# Reading an antibody interface with a Devosia DUF2188 protein

The starting design is an antibody Fv set against the strands and acidic tail of a DUF2188 domain-containing protein from Devosia. All structures and binding effects here come from computation, not experiment.

Target: MVADHFIVARCDSHWKVSFHGSDQSPFETKEDAIVAAVAEAKLQSAKGREVEVLVQDIDSTFHSAWRSGADDDSDEELATRA

Starting design: VH: QVQLVQSGAEVKKPGSSVKVSCKASGGTISRLQISWVRQAPGQGLEWMGWIFSLIGMTNYAQKFQGRVIITADESSNTAYMELNSLKSEDTAVYYCAKPIRERRGGRLINTGSAFDIWGQGTMVTVSS VL: DIVLTQTPLSLPVSLGDQASISCRSSQSIVDEDGDYLLHWYLQKPGQSPKLLIYKASNRFSGVPDRFSGSGSGTDFTLKISRVEAEDLGVYFCSQISIDSELTFGAGTKLELK

Here is the predicted structure of the unmutated complex.
Amino acid sequence: MVADHFIVARCDSHWKVSFHGSDQSPFETKEDAIVAAVAEAKLQSAKGREVEVLVQDIDSTFHSAWRSGADDDSDEELATRA
Amino acid sequence: QVQLVQSGAEVKKPGSSVKVSCKASGGTISRLQISWVRQAPGQGLEWMGWIFSLIGMTNYAQKFQGRVIITADESSNTAYMELNSLKSEDTAVYYCAKPIRERRGGRLINTGSAFDIWGQGTMVTVSS
Amino acid sequence: DIVLTQTPLSLPVSLGDQASISCRSSQSIVDEDGDYLLHWYLQKPGQSPKLLIYKASNRFSGVPDRFSGSGSGTDFTLKISRVEAEDLGVYFCSQISIDSELTFGAGTKLELK
Repeated sequence: MVADHFIVARCDSHWKVSFHGSDQSPFETKEDAIVAAVAEAKLQSAKGREVEVLVQDIDSTFHSAWRSGADDDSDEELATRA
Repeated sequence: QVQLVQSGAEVKKPGSSVKVSCKASGGTISRLQISWVRQAPGQGLEWMGWIFSLIGMTNYAQKFQGRVIITADESSNTAYMELNSLKSEDTAVYYCAKPIRERRGGRLINTGSAFDIWGQGTMVTVSS
Repeated sequence: DIVLTQTPLSLPVSLGDQASISCRSSQSIVDEDGDYLLHWYLQKPGQSPKLLIYKASNRFSGVPDRFSGSGSGTDFTLKISRVEAEDLGVYFCSQISIDSELTFGAGTKLELK
């Protein structure tokens, strides 16, 4: 099963949530955008969809804020702080 | 552990294009946010852009916008950087690299723009 | 655009010396946790860069504890408490801008006198 992605990304001075190429109205804060994306992802998960919320950080990298059915990404090598 | 292995050295003429490959092992290319960085002989490092192919996103350094195309092929687990309209000043070693990932709350997170794994580099020489 | 200014550009040392390398940024950039997005690499001749310090002060896995990073705001320092032969090479700092442009310093060559 291929996971679908909600994308939370910065757009100028606002935050945007995208899913399947459709954007929601802009959010003033990153936190509000994440809350909205997770709420919608949980609704999609309840319909049986495998979904993940990806959030763009200040450094332009993306992290997973929420994922249906999984708590751990054990497929990847882990960078360890000294 | 993730490893990144790049294609071999190339010699090109001005006005042509080059496409460098970066094959990942020990990780899935689509979940790695691959950056490309170049280094002219005896010079510093210059970031060119990144791809996060899981979500189909790219970001290019303004200097290279319009000349660089970064792509990925998930079936071969390989990222590519294509640089068009080559000039002699494009002579450099081209690297692919991936950011650090840390475990937080049971999840692996790409953290920082710090690159912990680099490819071995690909020398591209542009000469008449 | 961020400008990263490294000093010195060349640092001649004897083995066993302490070494100090400066990186000054034109902008102060922190992440969501308040960590500075300033990183340090070592590149030995003929090799790819290797990560030493990330987010100003975090030593990357496998990096000897003789390396330390410090600084805040726009002023950052990499220190080597006792230089060994394997430490010779070029040191780069890097930082990402608000506009998501990654910038490297020009480098500091650590070399034997």

Heavy-chain residues carry H:, light-chain residues L:, and target residues no prefix. Numbering is sequential along each chain.

CDR-H2 lays H:F52, H:L54, H:I55 and H:M57 over a largely hydrophobic patch formed by H5, I7, L54 and F62. H:Q33 and H:N110 hydrogen-bond to the backbone of the S60–F62 stretch, while the light chain holds the I58–D59 loop. Salt bridges join H:R31 to E52, H:R101 to E76, H:E102 to R81 and L:E32 to K30.

Each design is built on the template, meaning the best design so far.

## H:F115L + L:L102I

Built from the template, this variant is the weaker predicted binder. Neither original residue, in CDR-H3 or CDR-L3, touches the target steadily, and the variant cannot be placed reliably. Contacts leave the loss unexplained, though altered packing within the antibody is possible.

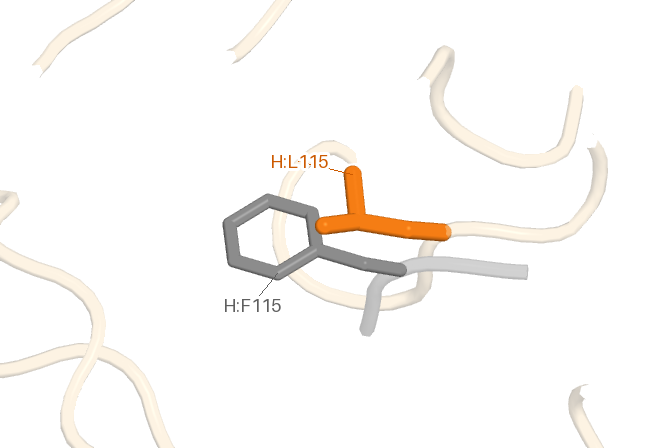
H:F115L has no target residue near enough to draw; close-ups show old side chains in gray, new ones in orange and target residues in blue. Here and below, any dashes link polar atoms that lie close in one sampled model; the discussion ignores those that don't recur across predictions.

## H:G27A + L:I96L

Against the template, this pair likely ties on binding. H:27 stays out of contact. The pose shifts, and leucine at L:96 rests on S60 where isoleucine rested on D59, apparently an even trade between similar side chains.

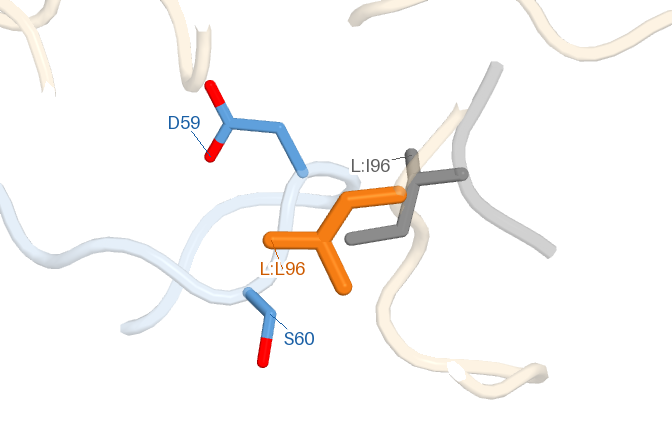
L:I96L is shown with D59 and S60.

## L:L37A + L:I98L

These swaps leave the modelled association about unchanged. Shortening L:37 removes its contact with D59, while L:98 goes from grazing R10 to packing against R10 and I58. In the shifted pose, H:Q33 gains packing on F62 but loses its bond to S60. Gains and losses may cancel.

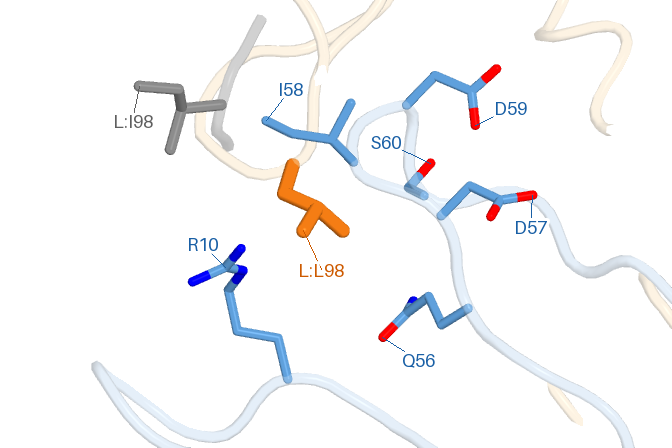
L:I98L is shown with R10 and Q56 through S60, the old binder overlaid on the new pose.

## H:Q33L + H:G106N

Predicted binding is sharply down, and no dependable pose emerges. Leucine cannot make the hydrogen bonds that H:Q33 offers the S60 and F62 backbone. Replacing H:G106, which only brushes D73, could also restrict CDR-H3, so either swap may be responsible.

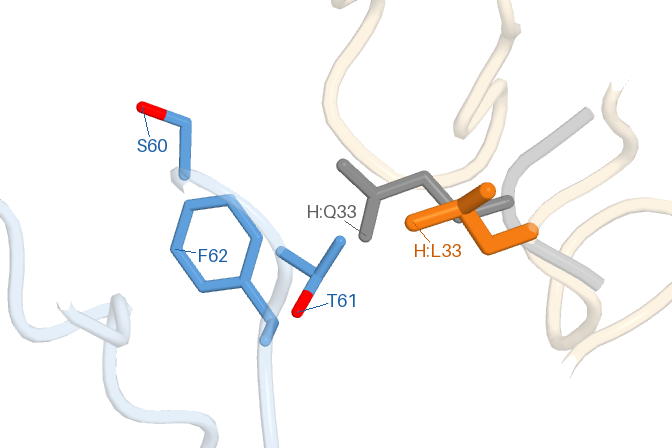
H:Q33L is shown with S60, T61 and F62.

## H:N110Y

This single-swap variant is expected to bind more weakly than the template. The asparagine packs on T61 and bonds to the F62 backbone; with tyrosine, the placement becomes uncertain. A bulky ring probably fits poorly in this small polar niche.

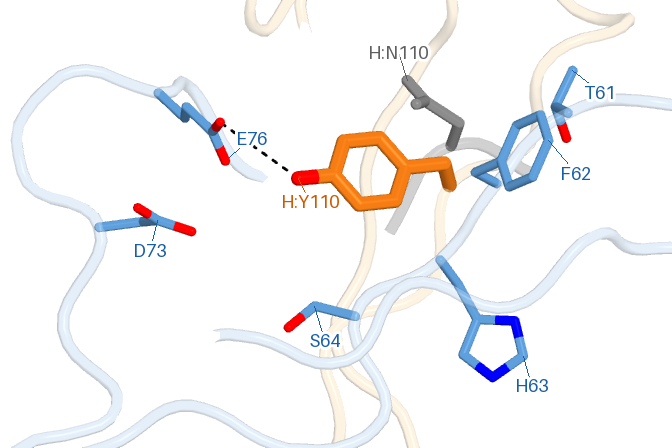
H:N110Y is shown with T61 through S64, D73 and E76.

## H:F52I + H:I100V

The pair likely loses to the template on binding, and its pose is unresolved. H:F52 covers L54 and F62, and isoleucine may be a poor substitute for that broad ring. H:I100 has no steady target contact, but an indirect effect of shortening it remains possible.

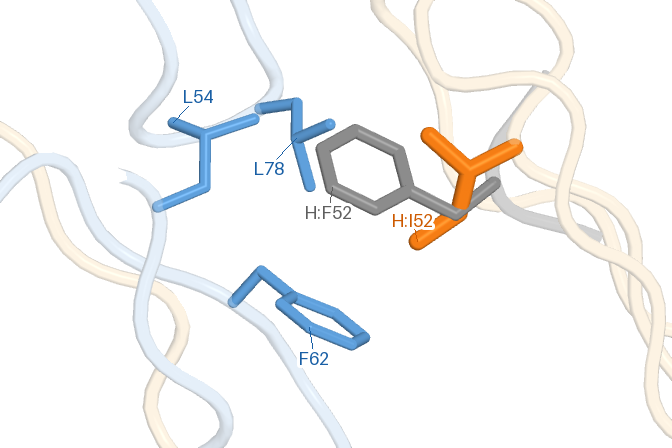
H:F52I is shown with L54, F62 and L78.

## H:L32M + H:E102S

Together these strengthen the predicted association, and the design becomes the template. H:32 has no steady contact before or after, and H:102 gives up its salt bridge to R81. The pose shifts, bringing H:S113 against D59. Shedding a negative charge near an acidic tail may outweigh the lost bridge, although neither swap is isolated.

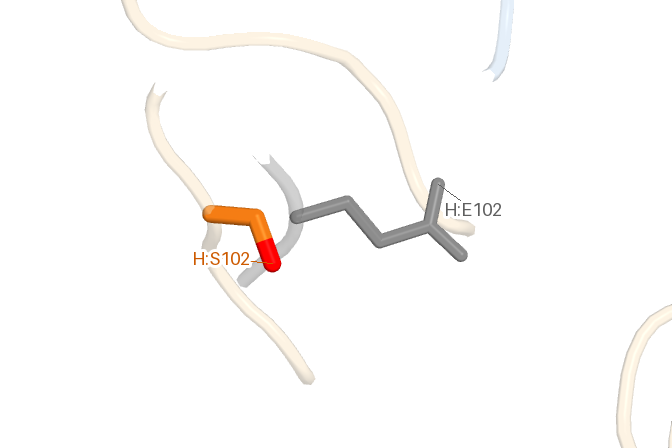
H:E102S is shown with the old binder overlaid on the new pose and no target residue near enough to draw.

## H:R107T + L:I98S

Computed binding is down. In the new template, H:R107 pairs with D71; threonine keeps only its packing on S64. L:I98 now lies against R10, W15, Q56 and I58 and shares a backbone hydrogen bond with I58, all of which serine loses. A new bond from L:S100 to S60 evidently cannot make up the difference.

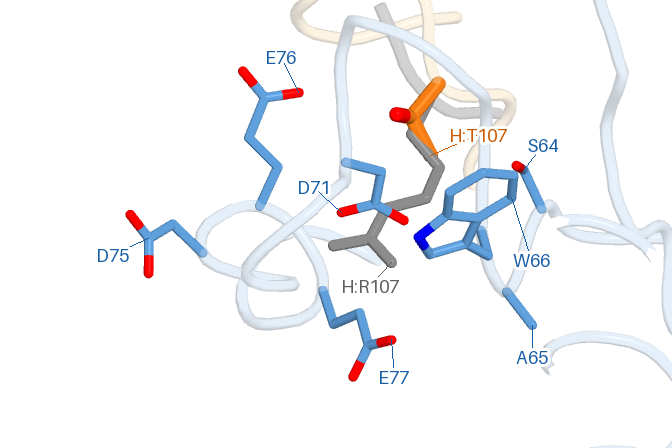
H:R107T is shown with nearby residues including S64, D71 and E76.

## H:I100S + L:L102I

This variant is the stronger predicted binder and takes over as template. Neither position contacts the target steadily, before or after. The pose moves, however: H:R101 gains a salt bridge to D57, H:S113 bonds to the D59 backbone, and L:I98 reaches S60. The benefit seems indirect, perhaps through loop shape. L:L102I also appeared in the first design, so its partner swap or background evidently matters.

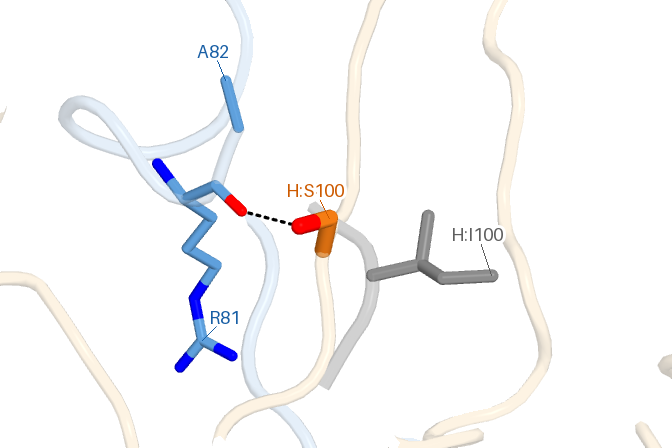
H:I100S is shown with R81 and A82, the old binder overlaid on the new pose.

## H:L54Y + L:D99G

Against the template, these swaps likely lose on binding. Tyrosine at H:54 keeps the contact with H5, adds target L54 and hydrogen-bonds to E52. Glycine at L:99 forfeits a salt bridge to R10, and neighboring L:I98 leaves R10 and W15. The light-chain losses plausibly dominate, showing how local gains can mislead.

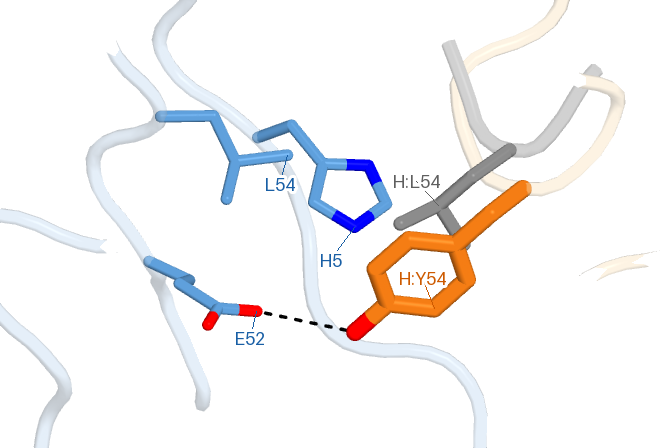
H:L54Y is shown with H5, E52 and L54.

## H:P99T + H:S100T

The modelled association weakens. H:99 only skims T61 as either residue, H:100 remains out of contact, and L:I98 loses W15. These small changes explain little; replacing a rigid proline may disturb the base of CDR-H3.

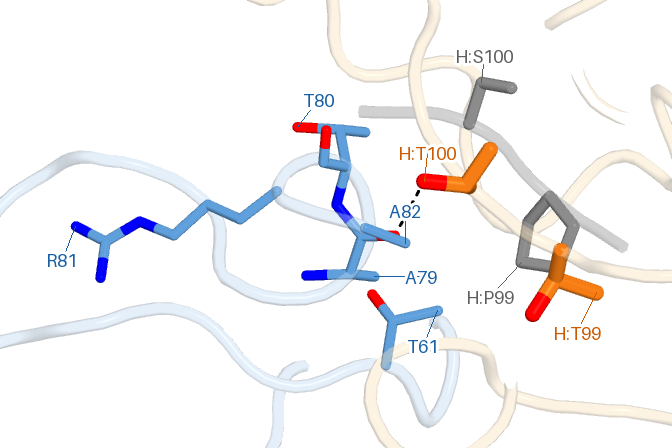
H:P99T + H:S100T is shown with T61 and A79 through A82.

## H:Q33Y + H:R101Y

Expected binding falls steeply. Tyrosine at H:33 retains T61 and adds a bond to the F62 backbone. At H:101, tyrosine loses arginine's salt bridge to D57 and its packing on R81, finding no replacement. The pose shifts, and L:I98 releases W15 and S60. The missing positive charge is a likely contributor.

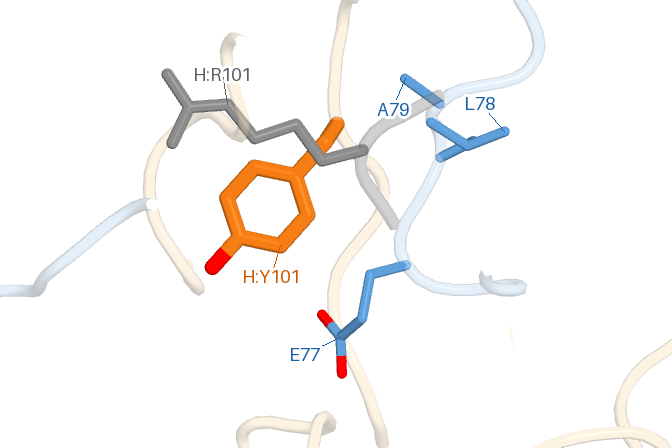
H:R101Y is shown with E77, L78 and A79, the old binder overlaid on the new pose.

## H:R31N + H:R101Y

This variant is a much weaker predicted binder. H:31 loses its glancing contacts with E52 and the tail. In a shifted pose, H:Y101 packs on T61 and F62 and bonds to the F62 backbone, but the D57 bridge is gone, as is the bond from H:S113 to D59. Two large losses now share H:R101Y, implicating it without isolating it.

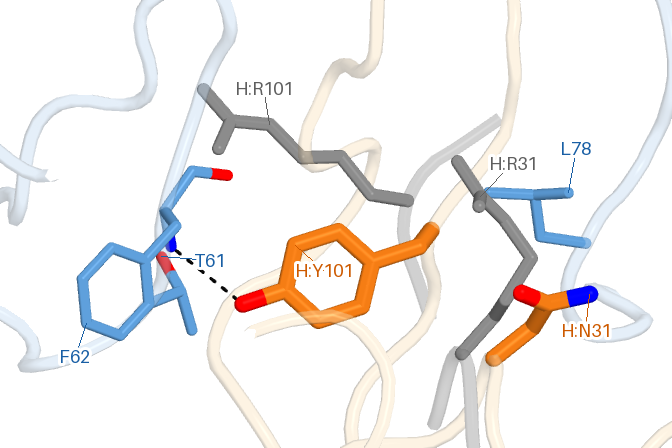
H:R31N + H:R101Y is shown with T61, F62 and L78, the old binder overlaid on the new pose.

## H:P99D + L:S97W

This pair likely loses to the template by a wide margin, with no trustworthy placement. H:P99 lightly touches T61, and L:S97 lightly touches I58. Aspartate removes proline's constraint and adds charge, while tryptophan may crowd the I58 loop.

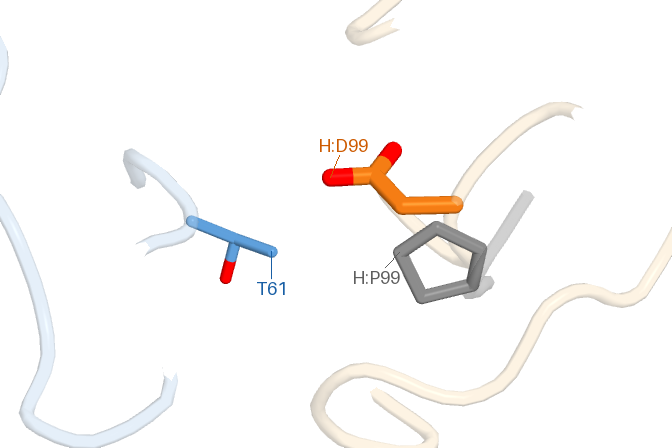
H:P99D is shown with T61.

## H:S100Y + H:S102N

The predicted association weakens greatly, and the pose is again uncertain. Neither serine has a steady contact, so lost bonds offer no explanation. They flank H:R101, however, and larger neighbors might displace it.

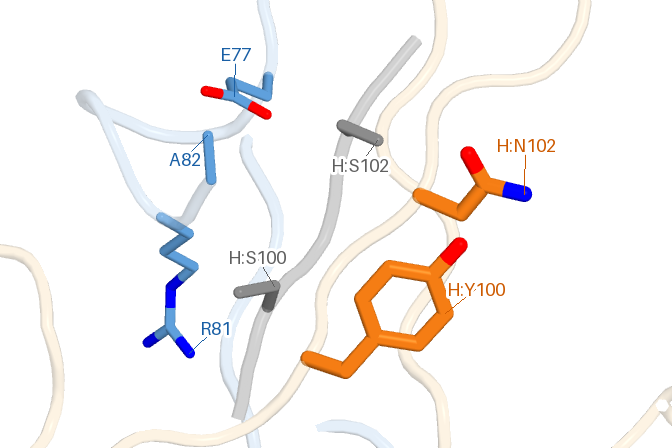
H:S100Y + H:S102N is shown with E77, R81 and A82, the variant overlaid on the template's pose.

## H:N110D

Computed binding is up, and this design becomes the template. By now the asparagine only grazes D59; aspartate forms a salt bridge with R81. H:R31 gains packing and a backbone bond at L78, and H:F52 gains L54, although the H:S113 bond to D59 and the L:I98 contact with W15 drop away. Unlike the earlier tyrosine, aspartate keeps asparagine's size, and its charge probably helps secure the tail.

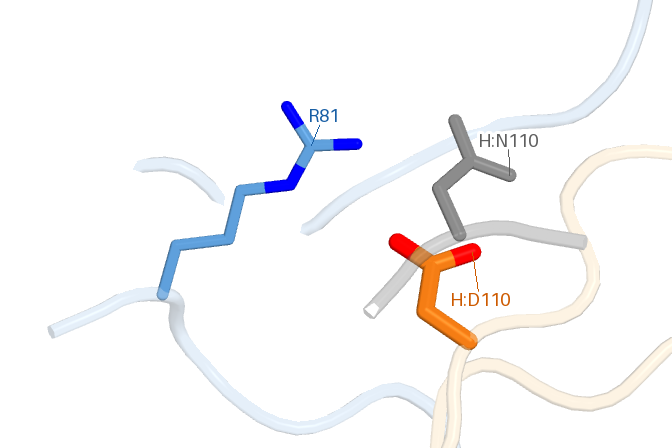
H:N110D is shown with R81, the old binder overlaid on the new pose.

## The design carrying H:L32M + H:I100S + H:E102S + H:N110D + L:L102I

This last template is the best overall, predicted to bind far better than the start, with moderate confidence in its interface.

Final design: VH: QVQLVQSGAEVKKPGSSVKVSCKASGGTISRMQISWVRQAPGQGLEWMGWIFSLIGMTNYAQKFQGRVIITADESSNTAYMELNSLKSEDTAVYYCAKPSRSRRGGRLIDTGSAFDIWGQGTMVTVSS VL: DIVLTQTPLSLPVSLGDQASISCRSSQSIVDEDGDYLLHWYLQKPGQSPKLLIYKASNRFSGVPDRFSGSGSGTDFTLKISRVEAEDLGVYFCSQISIDSEITFGAGTKLELK

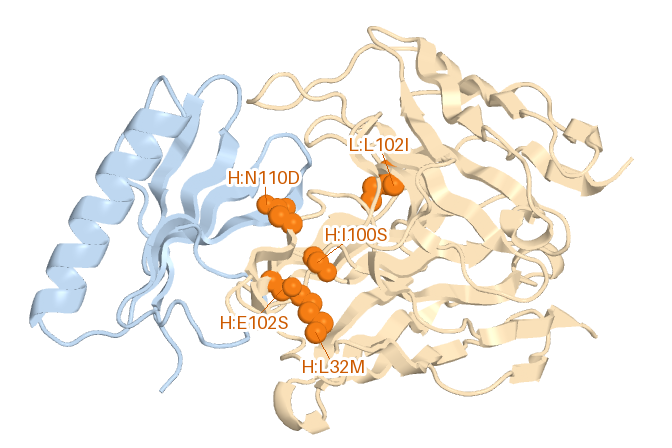
The whole final complex shows the target in pale blue, the binder in pale orange and the changed side chains as orange spheres.

## What this target wants

The predictions favor hydrophobic cover over H5, I7, L54 and F62, supplied by aromatic H:F52 and aliphatic H:L54, H:I55 and H:M57. Beside it, polar H:Q33 meets the S60 backbone, and hydrophobic L:I98 lies against R10 and I58.

They also favor matched charges. In the final model, H:R101 pairs with D57 and D59, H:R31 with E52, and H:K98, H:R103 and H:R104 with the tail's E76 and E77. Acids belong opposite basic partners: H:D110 at R81, L:D99 at R10 and L:E32 at K30.

Finally, they favor proline at H:99 and small serines at H:100 and H:102. Avoid tyrosine at H:110, and be wary of removing interface arginines or adding bulk around H:101 and L:97. Only the H:110 swaps are tested alone, so the other preferences remain inferences from paired swaps and modelled contacts.